Designing a nanobody against PTS glucose transporter subunit IIA

The target is PTS glucose transporter subunit IIA: MLPWSRKSKKQAGDLVITTPVNGLAVPLERVPDPAFAERMMGEGVAIEPAEGKVYAPFDGVVAQLIKSKHAVILEHESGAQLLIHVGVDTVSLKGEGFTPRVETGDRVKAGQLLMEFDIARIVEAGLPVITPLIVPAGIDAVLEVHAHEGEAAVGIDPVLTIKLA

The starting nanobody, numbered sequentially along its chain, is: QVQLVETGGGLVQPGGSLRLSCTASGFDDGYDWMNWVRQAPGKGLEWLSSIMVLIGSKLYADSVKGRFTISRDNAKNTLYLQMNSLQPDDTAVYFCAKTEYINYEYYTPYWGQGTQVTVSS

The two are predicted to dock like this:
């Protein structure tokens, strides 16, 4: 018998995601790349960063540190995932300007520093610094994703609410 | 130059399962998608599922949601389709295809040769 944990008919819970990046939460439509702005990768919100630091918004596991170090995917115990993608087209920097503090497979706690990024280096390369936060599509544990806009202080301001199965 | 090779097709009874594989010549760090598409006898192409290589976002056609699961292993450059609860109308040639994101546009220039799946009682 396969486990029922992800398809139970029990009451859905919410996972509240506080911002992983200090800044301003804005709609995905402001991201200058249709792959994000048109939600092709999933639902989400974007942060205009005030500071070049990424913190874990929940206890979980680093599902993947992307090879070019510009993005990280976290997995919550519910099975929900969060992509934190620093900048746009920043894969082209090949890791320059990004300093990870974690590796794929690491356990993390809410508030833990995951990586630092050099805003000036990204701007000097002519790339946008706006940072999409995406709940990848097709995760069984995720029923709905709701974005919240406005000032986004790490540890304080929710930017996403995920309705869990 | 991208080459795609599907394997894992075959004959199964209704209600059975198969796992298809597609080996590719390499996955990029870009926003490309890998796709499963099928063509049943006498019909056109039917898109089934896609996965974004970089972040693993998954999309399913309604006709297969809940029965088929797409996945990938980036280290092995391999795309998978786990097919459960197969029925005779799932009989088709199954193709993997790569959709590239270039200049903010998607197009699908690379297709495998296909692998035959036959569901017969």
């Amino acid at each position: 018998m396969l486990p029922w944990s992800r398809k139970s008919k029990k009451q859905a819970g919410d996972l509240v995601i506080t911002t992983p990046v200090n800044g301003l939460a804005v709609p995905l439509e402001r991201v200058p790349d249709p792959a994000f702005a048109e939600r092709m990768m999933g639902e989400g919100v974007a942060i205009e960063p005030a500071e070049g630091k990424v913190y874990a918004p929940f206890d979980g596991v680093v599902a993947q540190l992307i090879k070019s170090k510009h993005a990280v995917i976290l997995e919550h115990e519910s099975g929900a995932q969060l992509l934190i993608h620093v900048g746009v087209d920043t894969v082209s920097l090949k890791g320059e300007g990004f300093t990870p503090r974690v590796e794929t497979g690491d356990r993390v706690k809410a508030g833990q520093l995951l990586m630092e990024f050099d805003i000036a280096r990204i701007v000097e390369a002519g790339l946008p610094v706006i940072t999409p936060l995406i709940v990848p599509a097709g995760i069984d544990a995720v029923l709905e994703v709701h974005a919240h806009e406005g000032e986004a202080a790490v540890g304080i301001d929710p930017v996403l609410t995920i309705k869990l199965a | 130059q991208v080459q795609l090779v599907e394997t894992g097709g075959g004959l199964v009874q209704p209600g059975g399962s198969l796992r298809l594989s597609c080996t590719a010549s390499g996955f990029d760090d870009g926003y490309d998608w890998m796709n499963w598409v099928r063509q049943a006898p006498g019909k056109g192409l039917e898109w089934l599922s896609s996965i974004m290589v970089l972040i693993g976002s998954k999309l399913y056609a309604d006709s297969v949601k809940g029965r088929f699961t797409i996945s990938r292993d980036n280290a092995k450059n391999t795309l998978y389709l786990q097919m459960n609860s197969l029925q005779p109308d799932d009989t088709a040639v199954y193709f993997c295809a790569k959709t590239e994101y270039i200049n903010y546009e998607y197009y699908t220039p690379y297709w495998g040769q296909g692998t035959q799946v036959t569901v017969s009682s």

Every structure and every effect on binding described here is computed, and none has been measured.

1. We begin with Y31->L/I55->L, a poorer predicted binder than the starting design, which remains the incumbent. In the starting nanobody, Y31 of CDR1 rests against the target's F36 and M41 and hydrogen bonds to its H85, while I55 of CDR2 lies against target M41 and L83. The mutant cannot be placed on the target with confidence, so we have no new contacts to inspect. Leucine is hydrophobic, which suggests that greasiness alone is not enough at one or both sites.

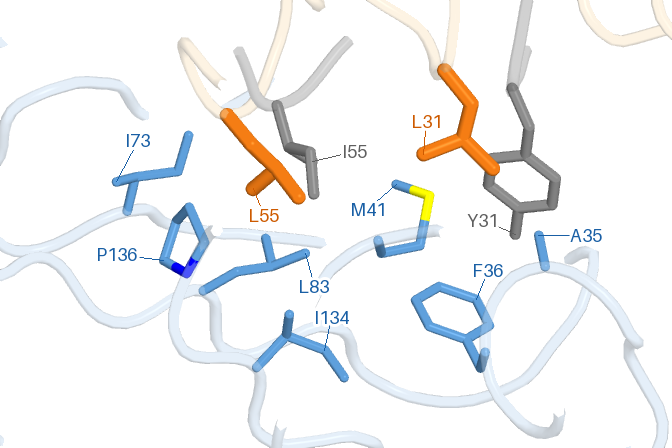
The Y31->L/I55->L substitutions near target F36, M41, I73 and L83, with old side chains in gray, new ones in orange and target residues in blue. These views use one predicted model apiece and draw its polar contacts as dashes; the text counts only contacts that most of the models share.

2. D29->N/M52->V also gives a poorer predicted binder, and we keep the incumbent. There, D29 in CDR1 only grazes the target's K67, S68 and V91, and M52 in CDR2 leans on target M41. One substitution removes a negative charge, and the other trades a long, flexible side chain for a short, branched one. Valine may fail to reach M41, but the mutant has no reliable modelled position, and either change could be responsible.

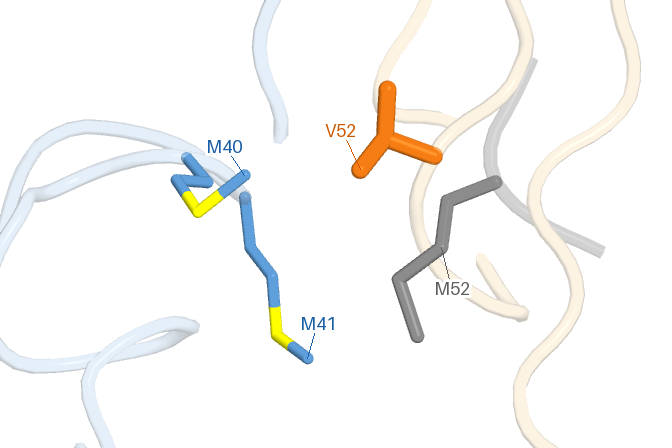
M52->V beside target M40 and M41, with the mutant overlaid on the earlier design's pose.

3. With Y106->A in CDR3, the nanobody is a poorer predicted binder, so the tyrosine stays. Its ring lies against target M40 in the incumbent, and once it is cut back to a methyl group, the binding geometry becomes uncertain. Methionine's sulfur and flexible chain generally pair well with aromatic rings, and alanine probably offers too little surface in exchange.

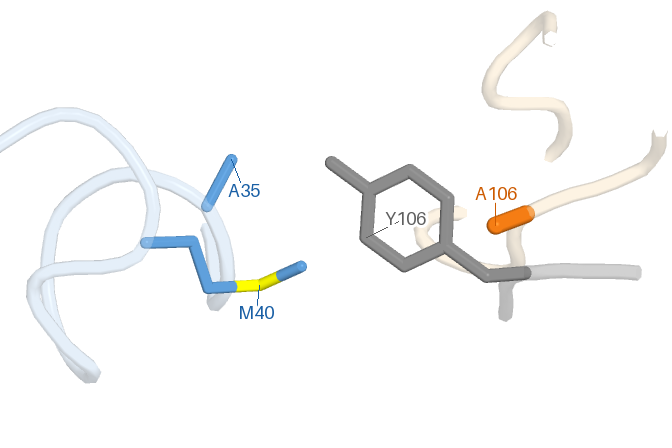
Y106->A with target A35 and M40.

4. The triple mutant Y31->G/V53->T/Y104->R is a poorer predicted binder and is set aside. Glycine removes the binder's ring from beside target F36, M41 and H85. V53 in CDR2 has no stable contact to lose, whereas Y104 in CDR3 sits on the target's D33 and P34 and hydrogen bonds to its D89. No trustworthy complex emerges for the mutant. Losing the ring at position 31 is a plausible cause, but we cannot judge any of these substitutions separately.

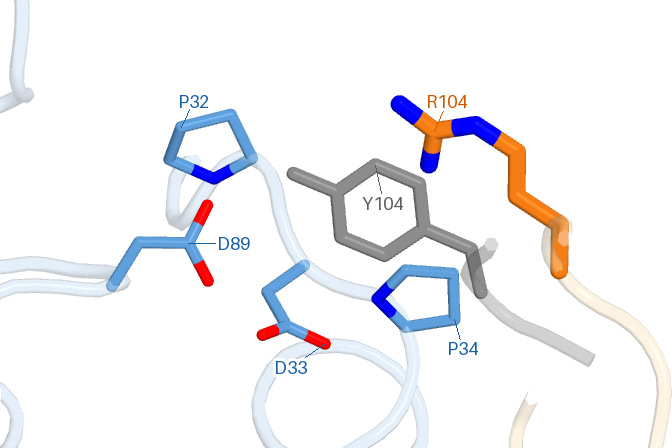
Y104->R near target P32, D33, P34 and D89, with the mutant superimposed on the earlier design's pose.

5. Next comes Y31->F, a better predicted binder that becomes the incumbent. Removing the hydroxyl gives up the hydrogen bond to target H85, yet the ring keeps its place against target F36 and M41 and now meets A35 as well. Elsewhere, the backbone hydrogen bond between binder K58 and target G138 is lost. The likely lesson is that this largely nonpolar patch prefers a plain aromatic ring. Burying a hydroxyl means stripping away its water, and a hydrogen bond does not always repay that cost.

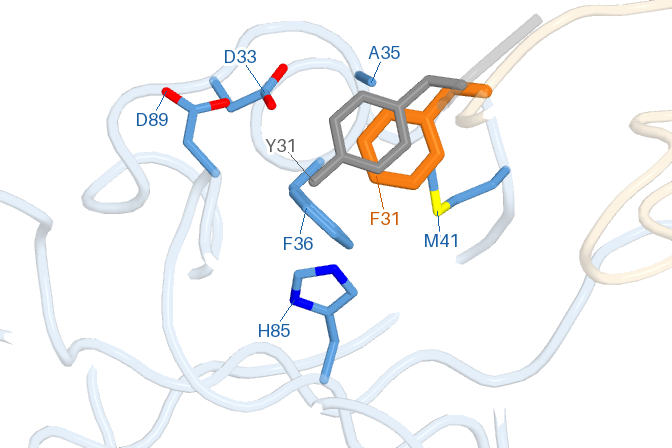
Y31->F among target A35, F36, M41 and H85.

6. Y106->S makes a far poorer predicted binder than the new incumbent and is dropped. The substitution removes the CDR3 ring that covers target M40, and the mutant's placement is unresolved. A small nonpolar residue and a small polar one have now both lost to tyrosine here. Since serine retains a hydroxyl, we can infer that the size and reach of the ring are what matter.

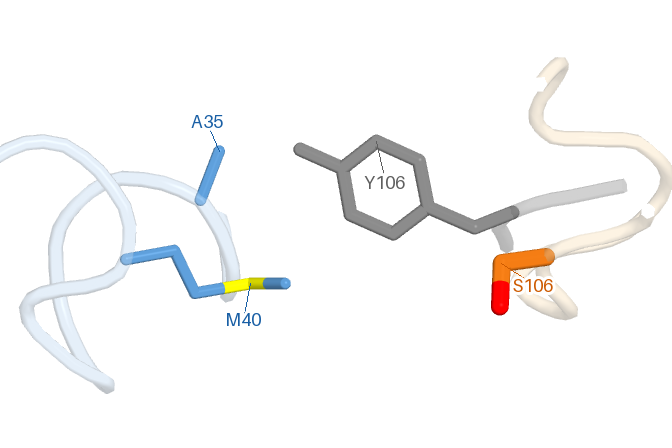
Y106->S next to target A35 and M40.

7. Lengthening a CDR1 side chain with D29->E yields a better predicted binder, and we carry it forward alongside F31. In the incumbent, the aspartate makes no lasting contact. Glutamate lies against the target's I66, K67, S68 and V91, and it hydrogen bonds to the backbone of K67 and S68 and to the S68 side chain. The charge is unchanged, so the gain seems to come from reach: an extra methylene brings the carboxylate to donors that aspartate cannot hold.

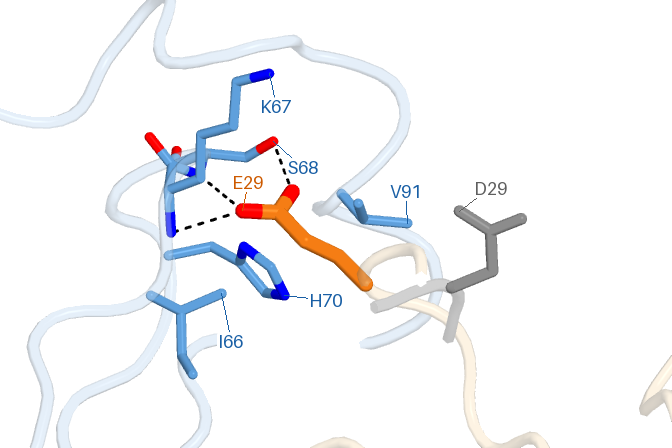
D29->E with target I66, K67, S68 and V91.

8. Y104->L is a far poorer predicted binder, and the incumbent stands. The CDR3 tyrosine rests on target D33, P34 and D89 and hydrogen bonds to D89. With leucine there, no dependable arrangement of the two proteins is found. Leucine is shorter and its side chain cannot donate a hydrogen bond, so it probably makes an unsuitable neighbor for these aspartates.

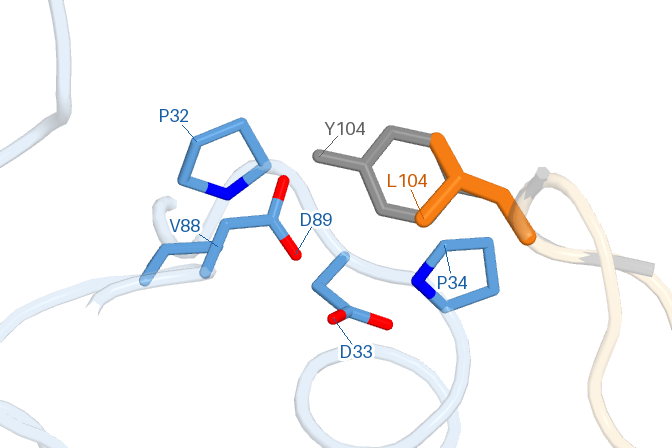
Y104->L beside target D33, P34 and D89.

9. For I55->V, the result is a far poorer predicted binder, so this mutant is not kept. The CDR2 isoleucine touches target M41, I73 and L83, while valine leaves these for P136. Binder E29 also loses its hydrogen bond to the backbone of target K67, although binder K58 and Y106 gain packing against target G138 and M40, respectively. Reduced hydrophobic contact and a looser CDR1 may contribute, but this mix of gains and losses does not fully explain so large a drop.

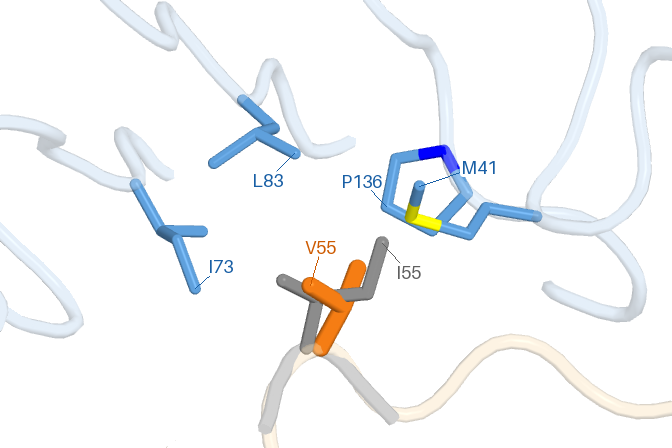
I55->V among target M41, I73, L83 and P136.

10. F31->L produces a far poorer predicted binder, and phenylalanine is retained. Its ring spans target A35, F36 and M41, whereas the leucine mutant has no convincing fit. Mutant 1 contained this leucine together with another substitution, and here we see it alone. Both tyrosine and phenylalanine support a modelled interface, which suggests that the patch wants a broad, flat aromatic face that a branched aliphatic chain cannot supply.

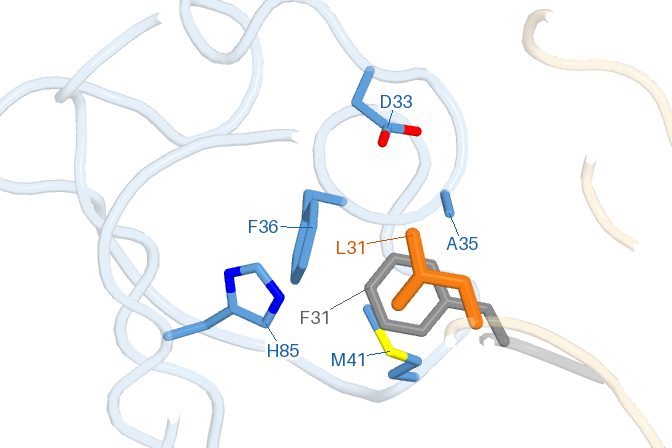
F31->L near target A35, F36 and M41.

11. Now take I55->V/I102->V/Y104->R, which is a better predicted binder and passes all three substitutions to the new incumbent. In CDR3, Y104 offers a neutral hydrogen bond to target D89. R104 forms salt bridges with target D33 and D89, hydrogen bonds to the backbone of P32, and still lies along D33 and P34. Binder position 55 keeps target L83 and exchanges M41 and I73 for P136, while binder position 102 has no steady contact before or after.

Because I55->V alone does badly against the same incumbent, one or both CDR3 changes evidently make up for it. Arginine's match to the acidic patch is the likeliest reason, though no mutant isolates it. The same arginine appears in the unsuccessful mutant 4, where the loss of the ring at position 31 may mask a benefit.

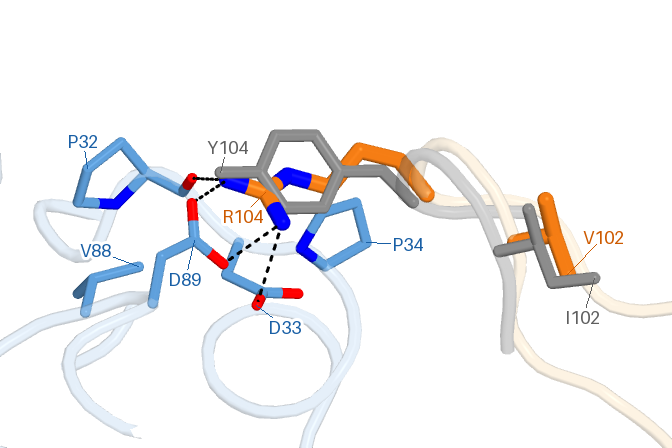
I102->V/Y104->R with target P32, D33, P34 and D89.

12. S57->M/Y101->I is a far poorer predicted binder, leaving the incumbent in place. S57 in CDR2 hydrogen bonds to the backbone of target M41 and fits against M41 and A137. Y101 in CDR3 lies on target D33 and A35, hydrogen bonding to D33 and to the A35 backbone. Both substitutions remove a bonding hydroxyl, and methionine adds bulk close to the target's main chain. Either could do the damage, and the mutant's geometry is too uncertain to tell us which.

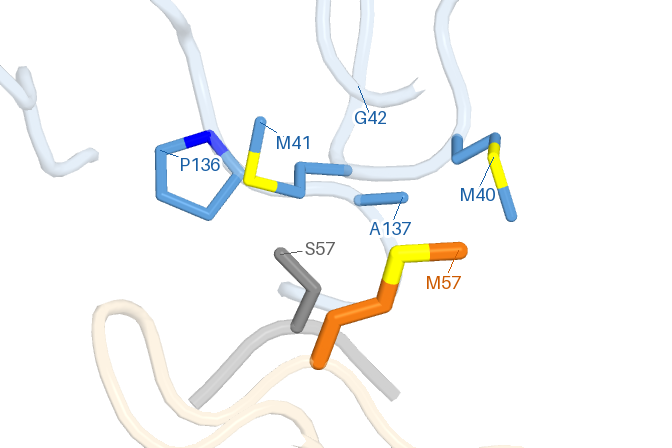
S57->M near target M40, M41, P136 and A137.

13. With V53->L/L59->T, both in CDR2, we get a better predicted binder, which takes over as the incumbent. Binder position 53 has no persistent contact with the target as either residue. Binder L59 only brushes target M40, and threonine makes no regular contact. The visible gain is elsewhere, as binder Y106 settles against M40 again. An indirect effect on loop shape is possible, but contacts at the substituted sites do not explain the result, and neither substitution can claim it alone.

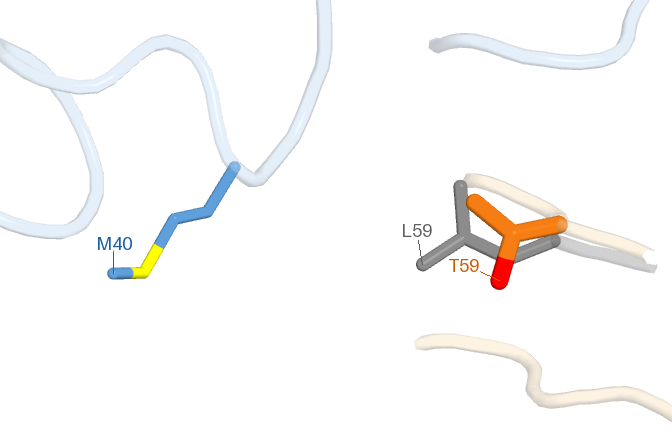
L59->T and target M40.

14. The mutant F31->R/Y101->H is a far poorer predicted binder and is discarded. In the incumbent, F31 covers target A35, F36 and M41, and Y101 hydrogen bonds to target D33 and the A35 backbone. The mutant cannot be positioned reliably. Arginine would bring a charge to a nonpolar patch, and histidine may be too short to reproduce tyrosine's bonds. The first idea agrees with the earlier mutants at position 31, but the two effects are not separated.

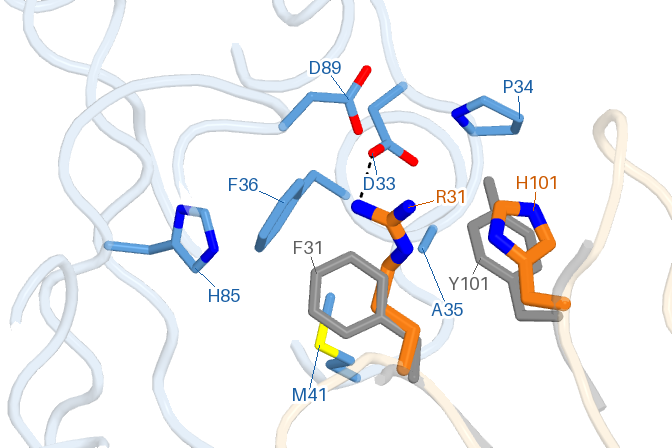
F31->R/Y101->H among target D33, A35, F36 and M41.

15. M52->N/V102->I/R104->G gives a far poorer predicted binder, and the incumbent is unchanged. Asparagine puts a polar amide where binder M52 meets target M41, and position 102, which has no steady contact, returns to isoleucine. Glycine at 104 removes the side chain that pairs with target D33 and D89 and bonds to the P32 backbone. No credible bound arrangement is found. The changes at 52 and 104 are the natural suspects, though we cannot divide the loss between them.

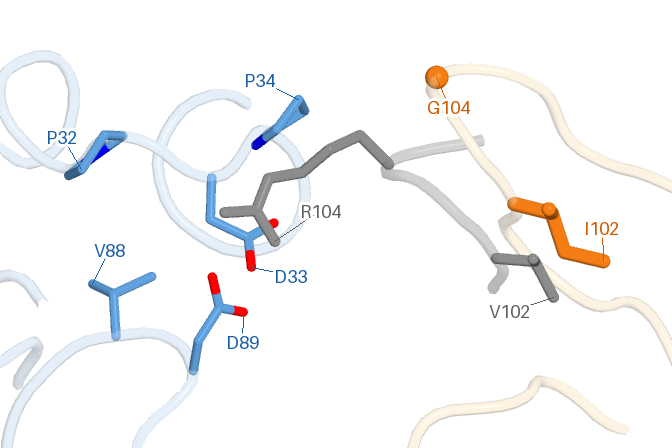
V102->I/R104->G near target P32, D33, P34 and D89, with the mutant overlaid on the earlier design's pose.

The best design overall is mutant 13, a far better predicted binder than the starting nanobody, with a confidently modelled interface. It carries D29->E/Y31->F/V53->L/I55->V/L59->T/I102->V/Y104->R.

Its sequence is: QVQLVETGGGLVQPGGSLRLSCTASGFDEGFDWMNWVRQAPGKGLEWLSSIMLLVGSKTYADSVKGRFTISRDNAKNTLYLQMNSLQPDDTAVYFCAKTEYVNREYYTPYWGQGTQVTVSS

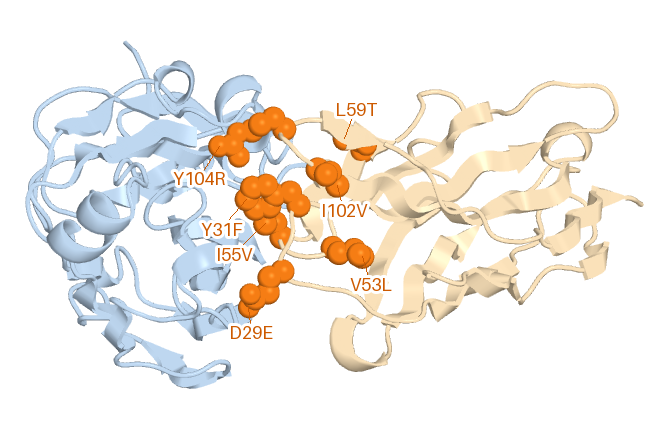
The whole final complex, with the target in pale blue, the binder in pale orange and the side chains that differ from the start as orange spheres.

So what does this target want from a binder? Over its nonpolar A35, F36, M40 and M41, the predictions favor aromatic rings, most clearly phenylalanine at binder position 31 and tyrosine at 106. Binder W33 and M52 add packing on the target's methionines, while binder L54 and V55 meet target I66 and P136. W33 and L54 are never varied, and V55 is favored only in combination with the CDR3 substitutions.

Around that patch, the predictions favor polar groups that reach their partners. Glutamate at binder position 29 bonds to target K67 and S68, and arginine at 104 pairs with target D33 and D89. The hydroxyls of binder S57 and Y101 bond to the target's backbone, and the main chain of binder K58 bonds to that of target A137. The support for E29 comes from a single substitution, while that for M52, S57, Y101 and R104 rests on contacts and combined mutants.

The predictions argue against losing the ring at binder position 31, small residues at 106, leucine at 104, and shortening 55 to valine on its own. Less directly, they also discourage giving up the methionine at 52 or the hydroxyls at 57 and 101.